The target is the septum formation inhibitor Maf from Gammaproteobacteria.

Target sequence: MGGEHPVCLGSDTVVALDDTILGKPTDGAEALRMLQCLSGRSHEVVTAVTVARGDWRESRRVTSTVTFCRLPEEVIRAYCDTPEPYDKAGAYGIQGFGGSFVMSLSGSYSAVMGLPLYETTELLALAGIHPGWKEGLCNE

Starting minibinder: GRLVALNDHDDPVHKYRADDGSFLAVFFDPDRDEAEAAQFPLEPGETRDIVANGRTYRFRVER

The predicted pose of the binder on its target:
Amino acid sequence: MGGEHPVCLGSDTVVALDDTILGKPTDGAEALRMLQCLSGRSHEVVTAVTVARGDWRESRRVTSTVTFCRLPEEVIRAYCDTPEPYDKAGAYGIQGFGGSFVMSLSGSYSAVMGLPLYETTELLALAGIHPGWKEGLCNE
Amino acid sequence: GRLVALNDHDDPVHKYRADDGSFLAVFFDPDRDEAEAAQFPLEPGETRDIVANGRTYRFRVER
């Protein structure tokens, strides 16, 4: 009996400040400490994406540098009272209100958000899968 | 035909077309940092439900 070879996709994102990995905060106190550490500094966001089908798999790793403005204590506390910090590495979501902390980004916005779209599309193309929104945008 | 999601869950759904004519959707939930893909055939005029990241997405092909 022949089986299907479904395409599987996974991604994982970490935030690094100096030599420390910042994961998802477990509570408000941890979220506050993480954001205090990130305030007014640059940090790295590293996202890996893997596309697999049967025995075939390919991965990409994308590193971006994100620079925060200085965050007043009251801003951090207000943000930590929202749900946004608690499912994101580094206690912030660039796609949400946490994006207002970002003075600059060098790298990939979609990778910082958690799914590097350029690299995902590149990996899917290796599997014969192409963007469905376009006609004639690329000579592939 | 263009694959269209009929029920919006406010998550991005990125849509692709495979060489064999099937569609592939990539579901990314930025609030849970979860990504998933599903590949499925769909003919014009049909609808199809796909479960991804604990949610049901309904698709149709626009002509």

All structures and shifts in binding described here come from computation, not from experiment.

The first step makes the change Asp31Lys in a binder loop, where the aspartate only grazes the target's Asp87 and Gln95. The charge reversal is predicted to be neutral, so the starting design remains the template, the best design so far. Lysine also brushes the target's Lys88 but forms no firm contact.

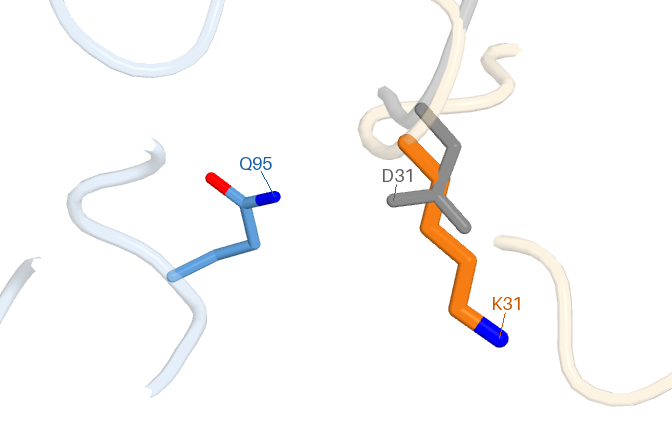
Asp31Lys near the target's Gln95, with the old side chain gray, the new one orange and target residues blue. Each close-up shows one of several predicted models, with close polar atoms joined by dashes; the discussion ignores those that don't recur across predictions.

Next comes Tyr16Trp, in the binder's second strand. The tyrosine hydrogen-bonds to the target's Thr121 and lies against it, Leu124, Ile129, His130 and Pro131. The variant is a far poorer predicted binder and is dropped. It yields no reliable pose, so the cause is uncertain, but tryptophan is bulkier and lacks the hydroxyl, and may not fit this pocket.

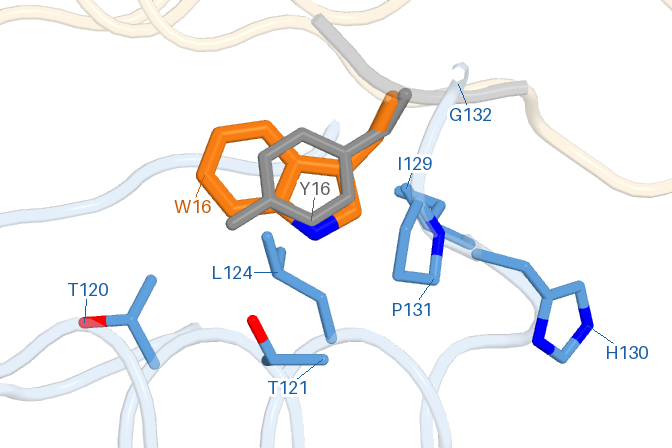
Tyr16Trp among the target's Thr121, Leu124, Ile129, His130 and Pro131.

Asp33Gln alters a fourth-strand residue that lightly touches the target's Thr13, Lys24, Asp87, Lys88, Met113 and Gly114. The change is computed to be favorable and enters the template. Glutamine rests against the target's Lys88 and hydrogen-bonds to the backbone of Ala89 and Met113. Its longer side chain probably helps because an amide can donate hydrogen bonds, which a carboxylate cannot. The binder's backbone also bonds to the target's Lys88 through Asp31 instead of Pro30, and to Lys24 through Arg32.

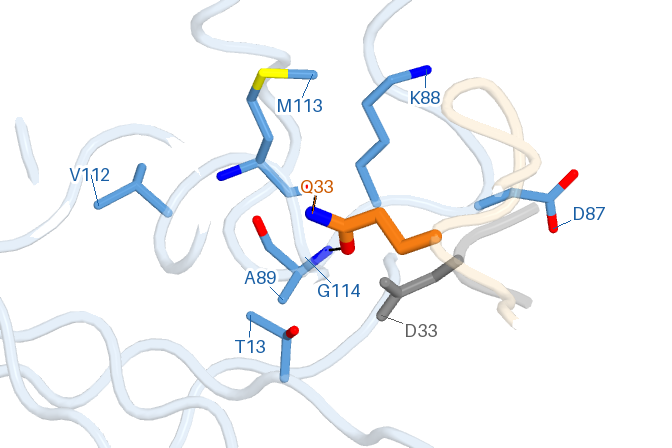
Asp33Gln with the target's Lys88, Ala89, Met113 and neighboring residues.

Ala18Arg replaces a second-strand alanine that just reaches the target's Gly128 and Ile129. The result is far inferior by the score and is set aside. Arginine lies against Ile129 but brings its positive charge near the target's Arg53, and the binder's Asp19 loses its hydrogen bond to the target's His130. Repulsion and the lost bond may both contribute.

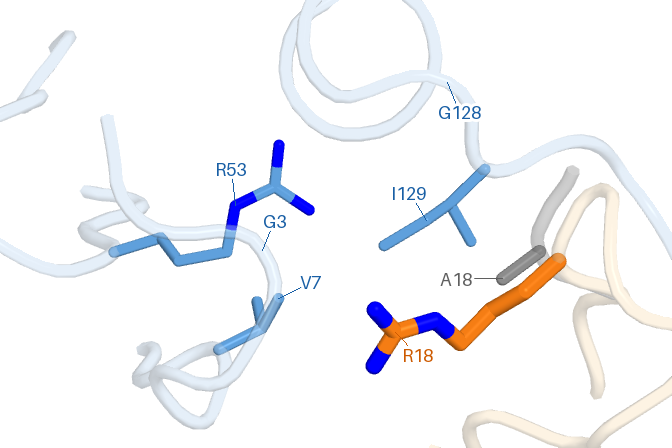
Ala18Arg with the target's Arg53, Gly128 and Ile129.

Ala35Asn and Ala37Gly arrive together in the fourth strand. Ala35 rests on the target's Leu115, while Ala37 skims Val7 and Leu9. The pair is predicted to be strongly deleterious and is not kept. Asn35 adds hydrogen bonds to the target's Ser11 and Gly114, and Gly37 pairs with the backbone of Leu9. However, the binder's Gln33 loses its bond to the target's Met113, and its Asp31 loses the bond to Lys88 and sits near the like-charged Asp87. These losses, or glycine's tendency to loosen a strand, may outweigh the gains.

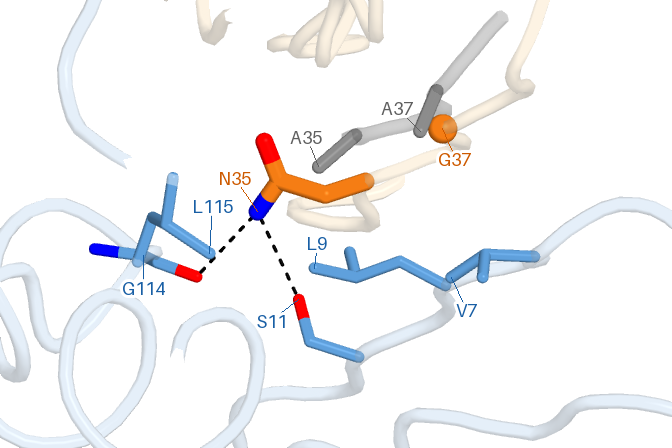
Ala35Asn and Ala37Gly beside the target's Val7, Leu9, Ser11, Gly114 and Leu115.

Arg17Pro changes a residue that pairs backbone to backbone with the target's His130 and forms a salt bridge with Glu135. It is computed to be highly unfavorable, and the template stands. Both interactions disappear, as do the hydrogen bonds from the binder's Lys15 and Tyr16 to the target's Gly132 and Thr121. Proline has no backbone NH and probably disrupts the pairing along this strand.

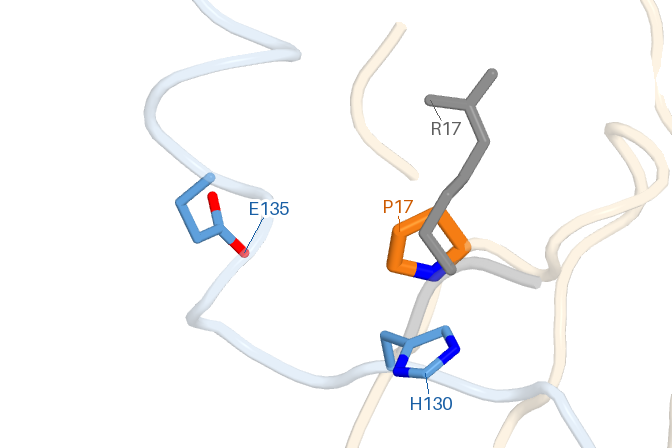
Arg17Pro beside the target's His130 and Glu135.

The next step combines Arg17Ile, at that same position, with Val26Leu, where a third-strand valine contacts the target's Leu9. Together they are predicted to be neutral and are not adopted. Ile17 gives up the salt bridge but keeps the backbone bond to the target's His130, while Leu26 reaches both Leu9 and Leu115. The backbone at position 17 thus seems to matter more than the charge, although Leu26 could mask a loss.

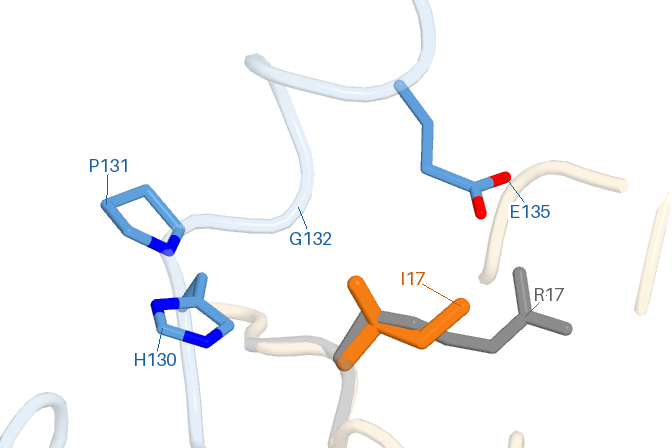
Arg17Ile with the target's His130, Pro131, Gly132 and Glu135.

Phe28Val exchanges a third-strand ring that covers the target's Met113, Gly114 and Leu115. This variant is a poorer predicted binder and is discarded. Valine reaches only Leu115, and the binder's Gln33 shifts from the target's Met113 toward Thr13 and Val112. The patch appears to need a larger hydrophobic side chain.

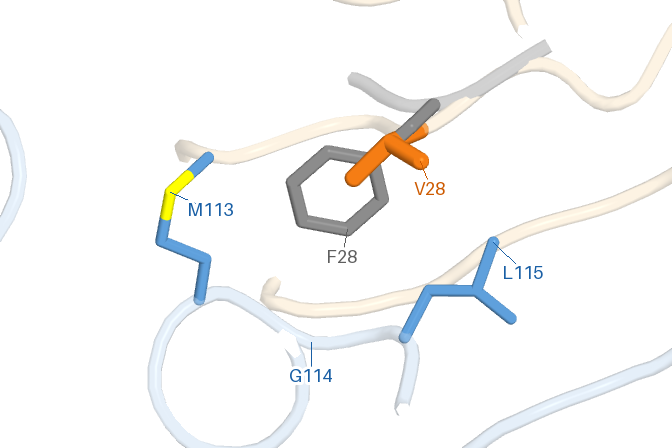
Phe28Val over the target's Met113, Gly114 and Leu115.

Asp20Arg falls in a binder loop, where the aspartate scarcely touches the target's Gly3. By the score it is far inferior, leaving the template as it was. Arginine finds no lasting partner, and the neighboring Asp19 loses its contacts with the target's Gly128 and His130. The effect is probably indirect, through a reshaped loop.

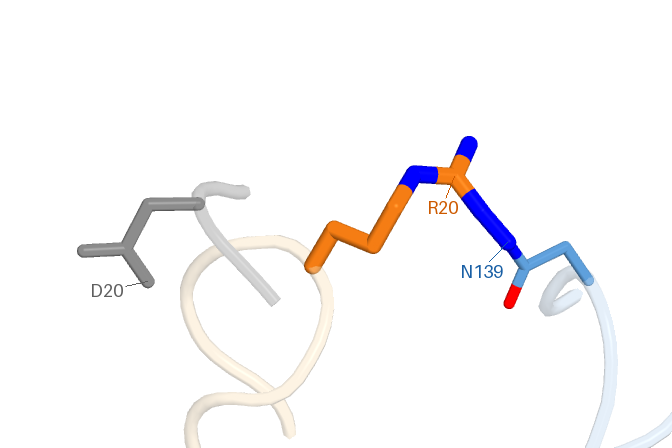
Asp20Arg near the target's Asn139, with the old binder overlaid on the new pose.

His14Tyr is paired with Val61Ala. The second-strand histidine lies on the target's Leu117, whereas Val61 has no steady contact with the target. This design is a better predicted binder and becomes the template. Tyr14 spans the target's Leu115 and Leu117, while Ala61 remains out of contact. A larger ring covering more hydrophobic surface is a plausible cause, but neither change is tested alone.

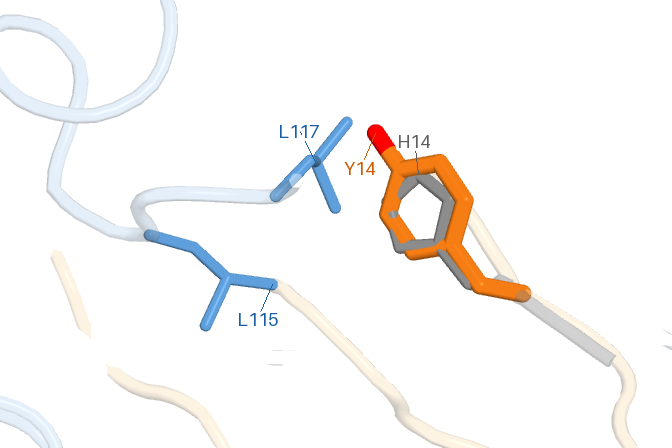
His14Tyr against the target's Leu115 and Leu117.

Ala5Leu changes a first-strand residue outside the interface. It is predicted to be neutral and is not retained. Leucine likewise makes no lasting contact with the target.

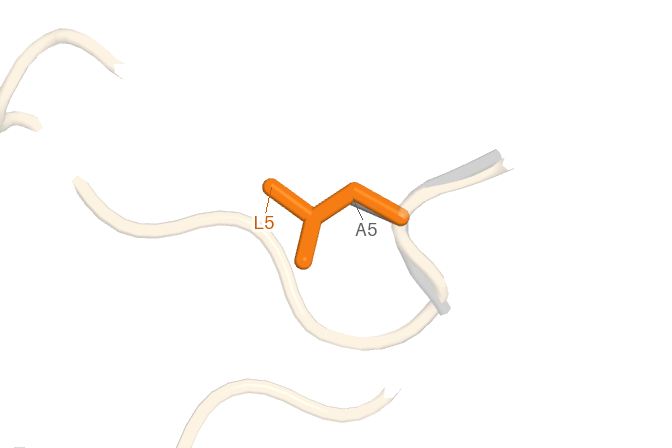
Ala5Leu, with no target residue near enough to draw.

Pro30Ala and Ala35Val follow together. In the template, the loop proline rests on the target's Gln95 and bonds to it through the backbone, and Ala35 touches Leu115. The pair is computed to make little difference, so the template holds. Ala30 keeps the bond but loses the packing, while Val35 extends to the target's Leu9, Gly10 and Ser11. The gain and loss may cancel, or both may be minor.

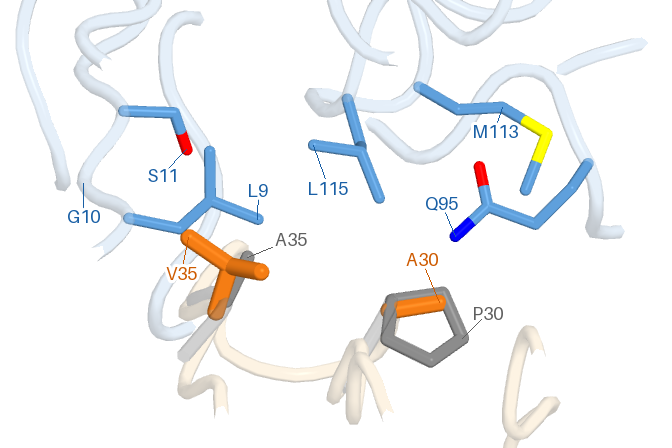
Ala35Val and Pro30Ala with the target's Leu9, Gly10, Ser11, Gln95, Met113 and Leu115.

Ala18Arg is now made in the current template, where the alanine still skirts the target's Gly128 and Ile129. It is computed to be unfavorable and is rejected. Arginine again approaches the target's Arg53, and the binder's Asp19 again loses its bond to His130. The recurrence supports the idea that a long, positive side chain suits this spot poorly.

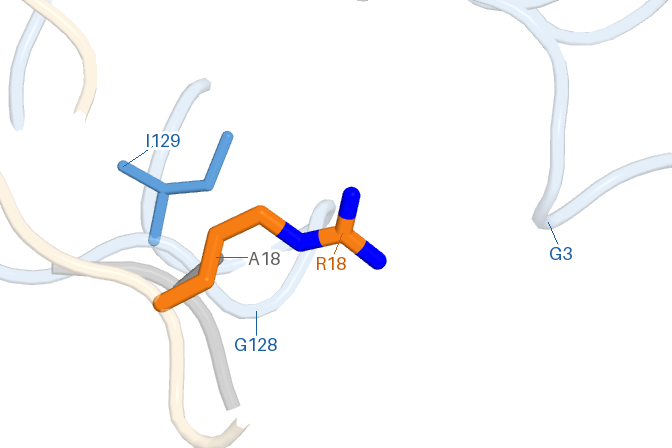
Ala18Arg near the target's Gly3, Gly128 and Ile129.

Another step joins Pro30Ala, at the contact with the target's Gln95, to Arg63Gln, at the binder's C-terminus outside the interface. The combination is predicted to be neutral and is not carried forward. Ala30 now only brushes the target's Lys88 and Gln95, and Gln63 has no stable partner, suggesting that the proline's contacts contribute little.

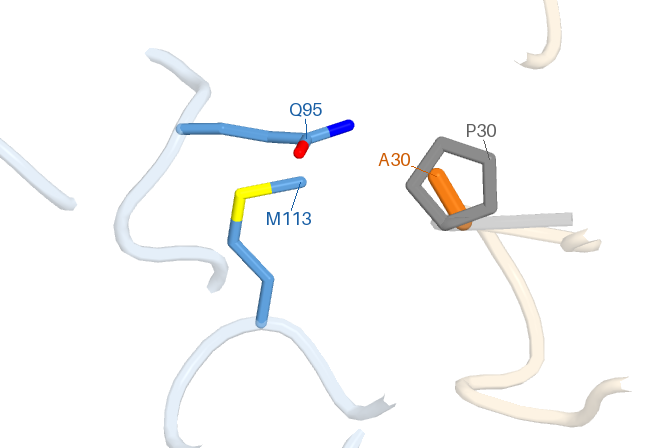
Pro30Ala near the target's Gln95 and Met113.

Asp10Gly alters a binder loop residue with no persistent target contact. The variant is about equal by the score, and the template is unchanged. Glycine makes no contact either, and any added flexibility seems tolerated.

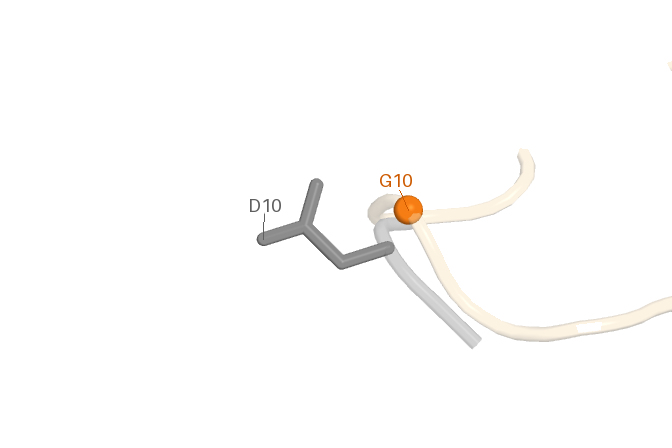
Asp10Gly, with no target residue close enough to show.

Val26Gly is combined with Ala37Ile. The valine lies on the target's Leu9, and the alanine lightly touches Val7 and Leu9. The pair is predicted to be deleterious and is not kept. Ile37 settles against the target's Val7, Cys8 and Leu9, but Gly26 loses contact. The binder's Asp31 also loses a salt bridge to the target's Lys88, and its Gln39 a hydrogen bond to Val7. Either a gap at 26 or crowding at 37 could be responsible.

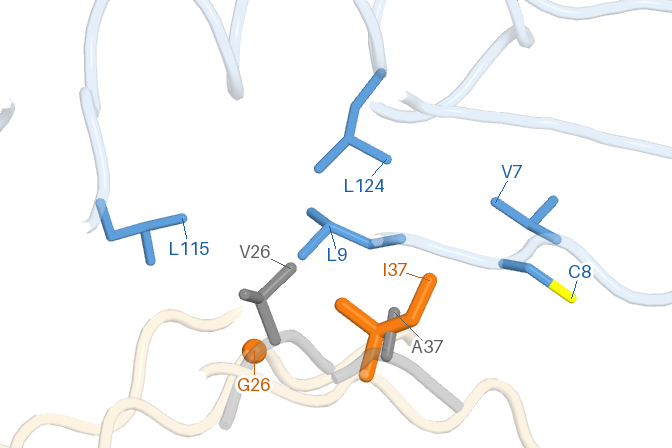
Ala37Ile and Val26Gly with the target's Val7, Cys8, Leu9, Leu115 and Leu124.

The best design overall carries His14Tyr, Asp33Gln and Val61Ala. It is a better predicted binder than the starting design, and its interface is modelled with confidence.

Final sequence: GRLVALNDHDDPVYKYRADDGSFLAVFFDPDRQEAEAAQFPLEPGETRDIVANGRTYRFRAER

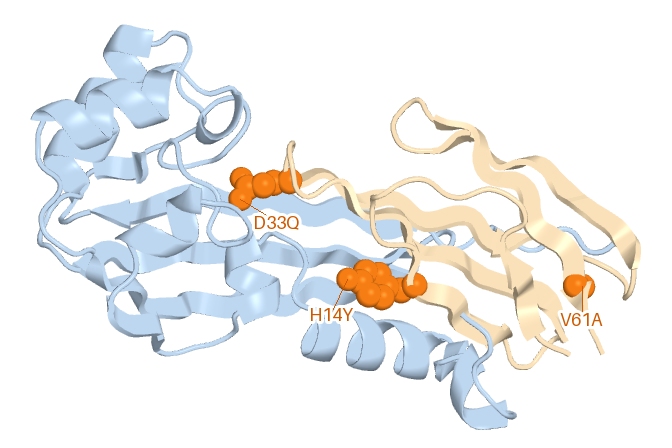
The final complex, with the target pale blue, the binder pale orange and the changed side chains as orange spheres.

The predictions favor a binder whose Lys15, Arg17 and Asp19 make backbone hydrogen bonds to the target's Gly132, His130 and Gly128. Tyrosine suits position 16, beside the target's Thr121, and probably position 14, over Leu115 and Leu117. Hydrophobic side chains at 24, 26 and 28 cover the target's Val7, Leu9 and Met113 to Leu115, with phenylalanine preferred to valine at 28. Glutamine at 33 supplies hydrogen bonds to the target's backbone, while the binder's Asp31 and Arg32 engage the target's Lys88 and Lys24.

The predictions disfavor tryptophan at 16, proline at 17 and arginine at 18 or 20. Glycine at 26 or 37 is also suspect, though each appears only alongside another change. Added contacts seem to help only when the existing interface is largely preserved.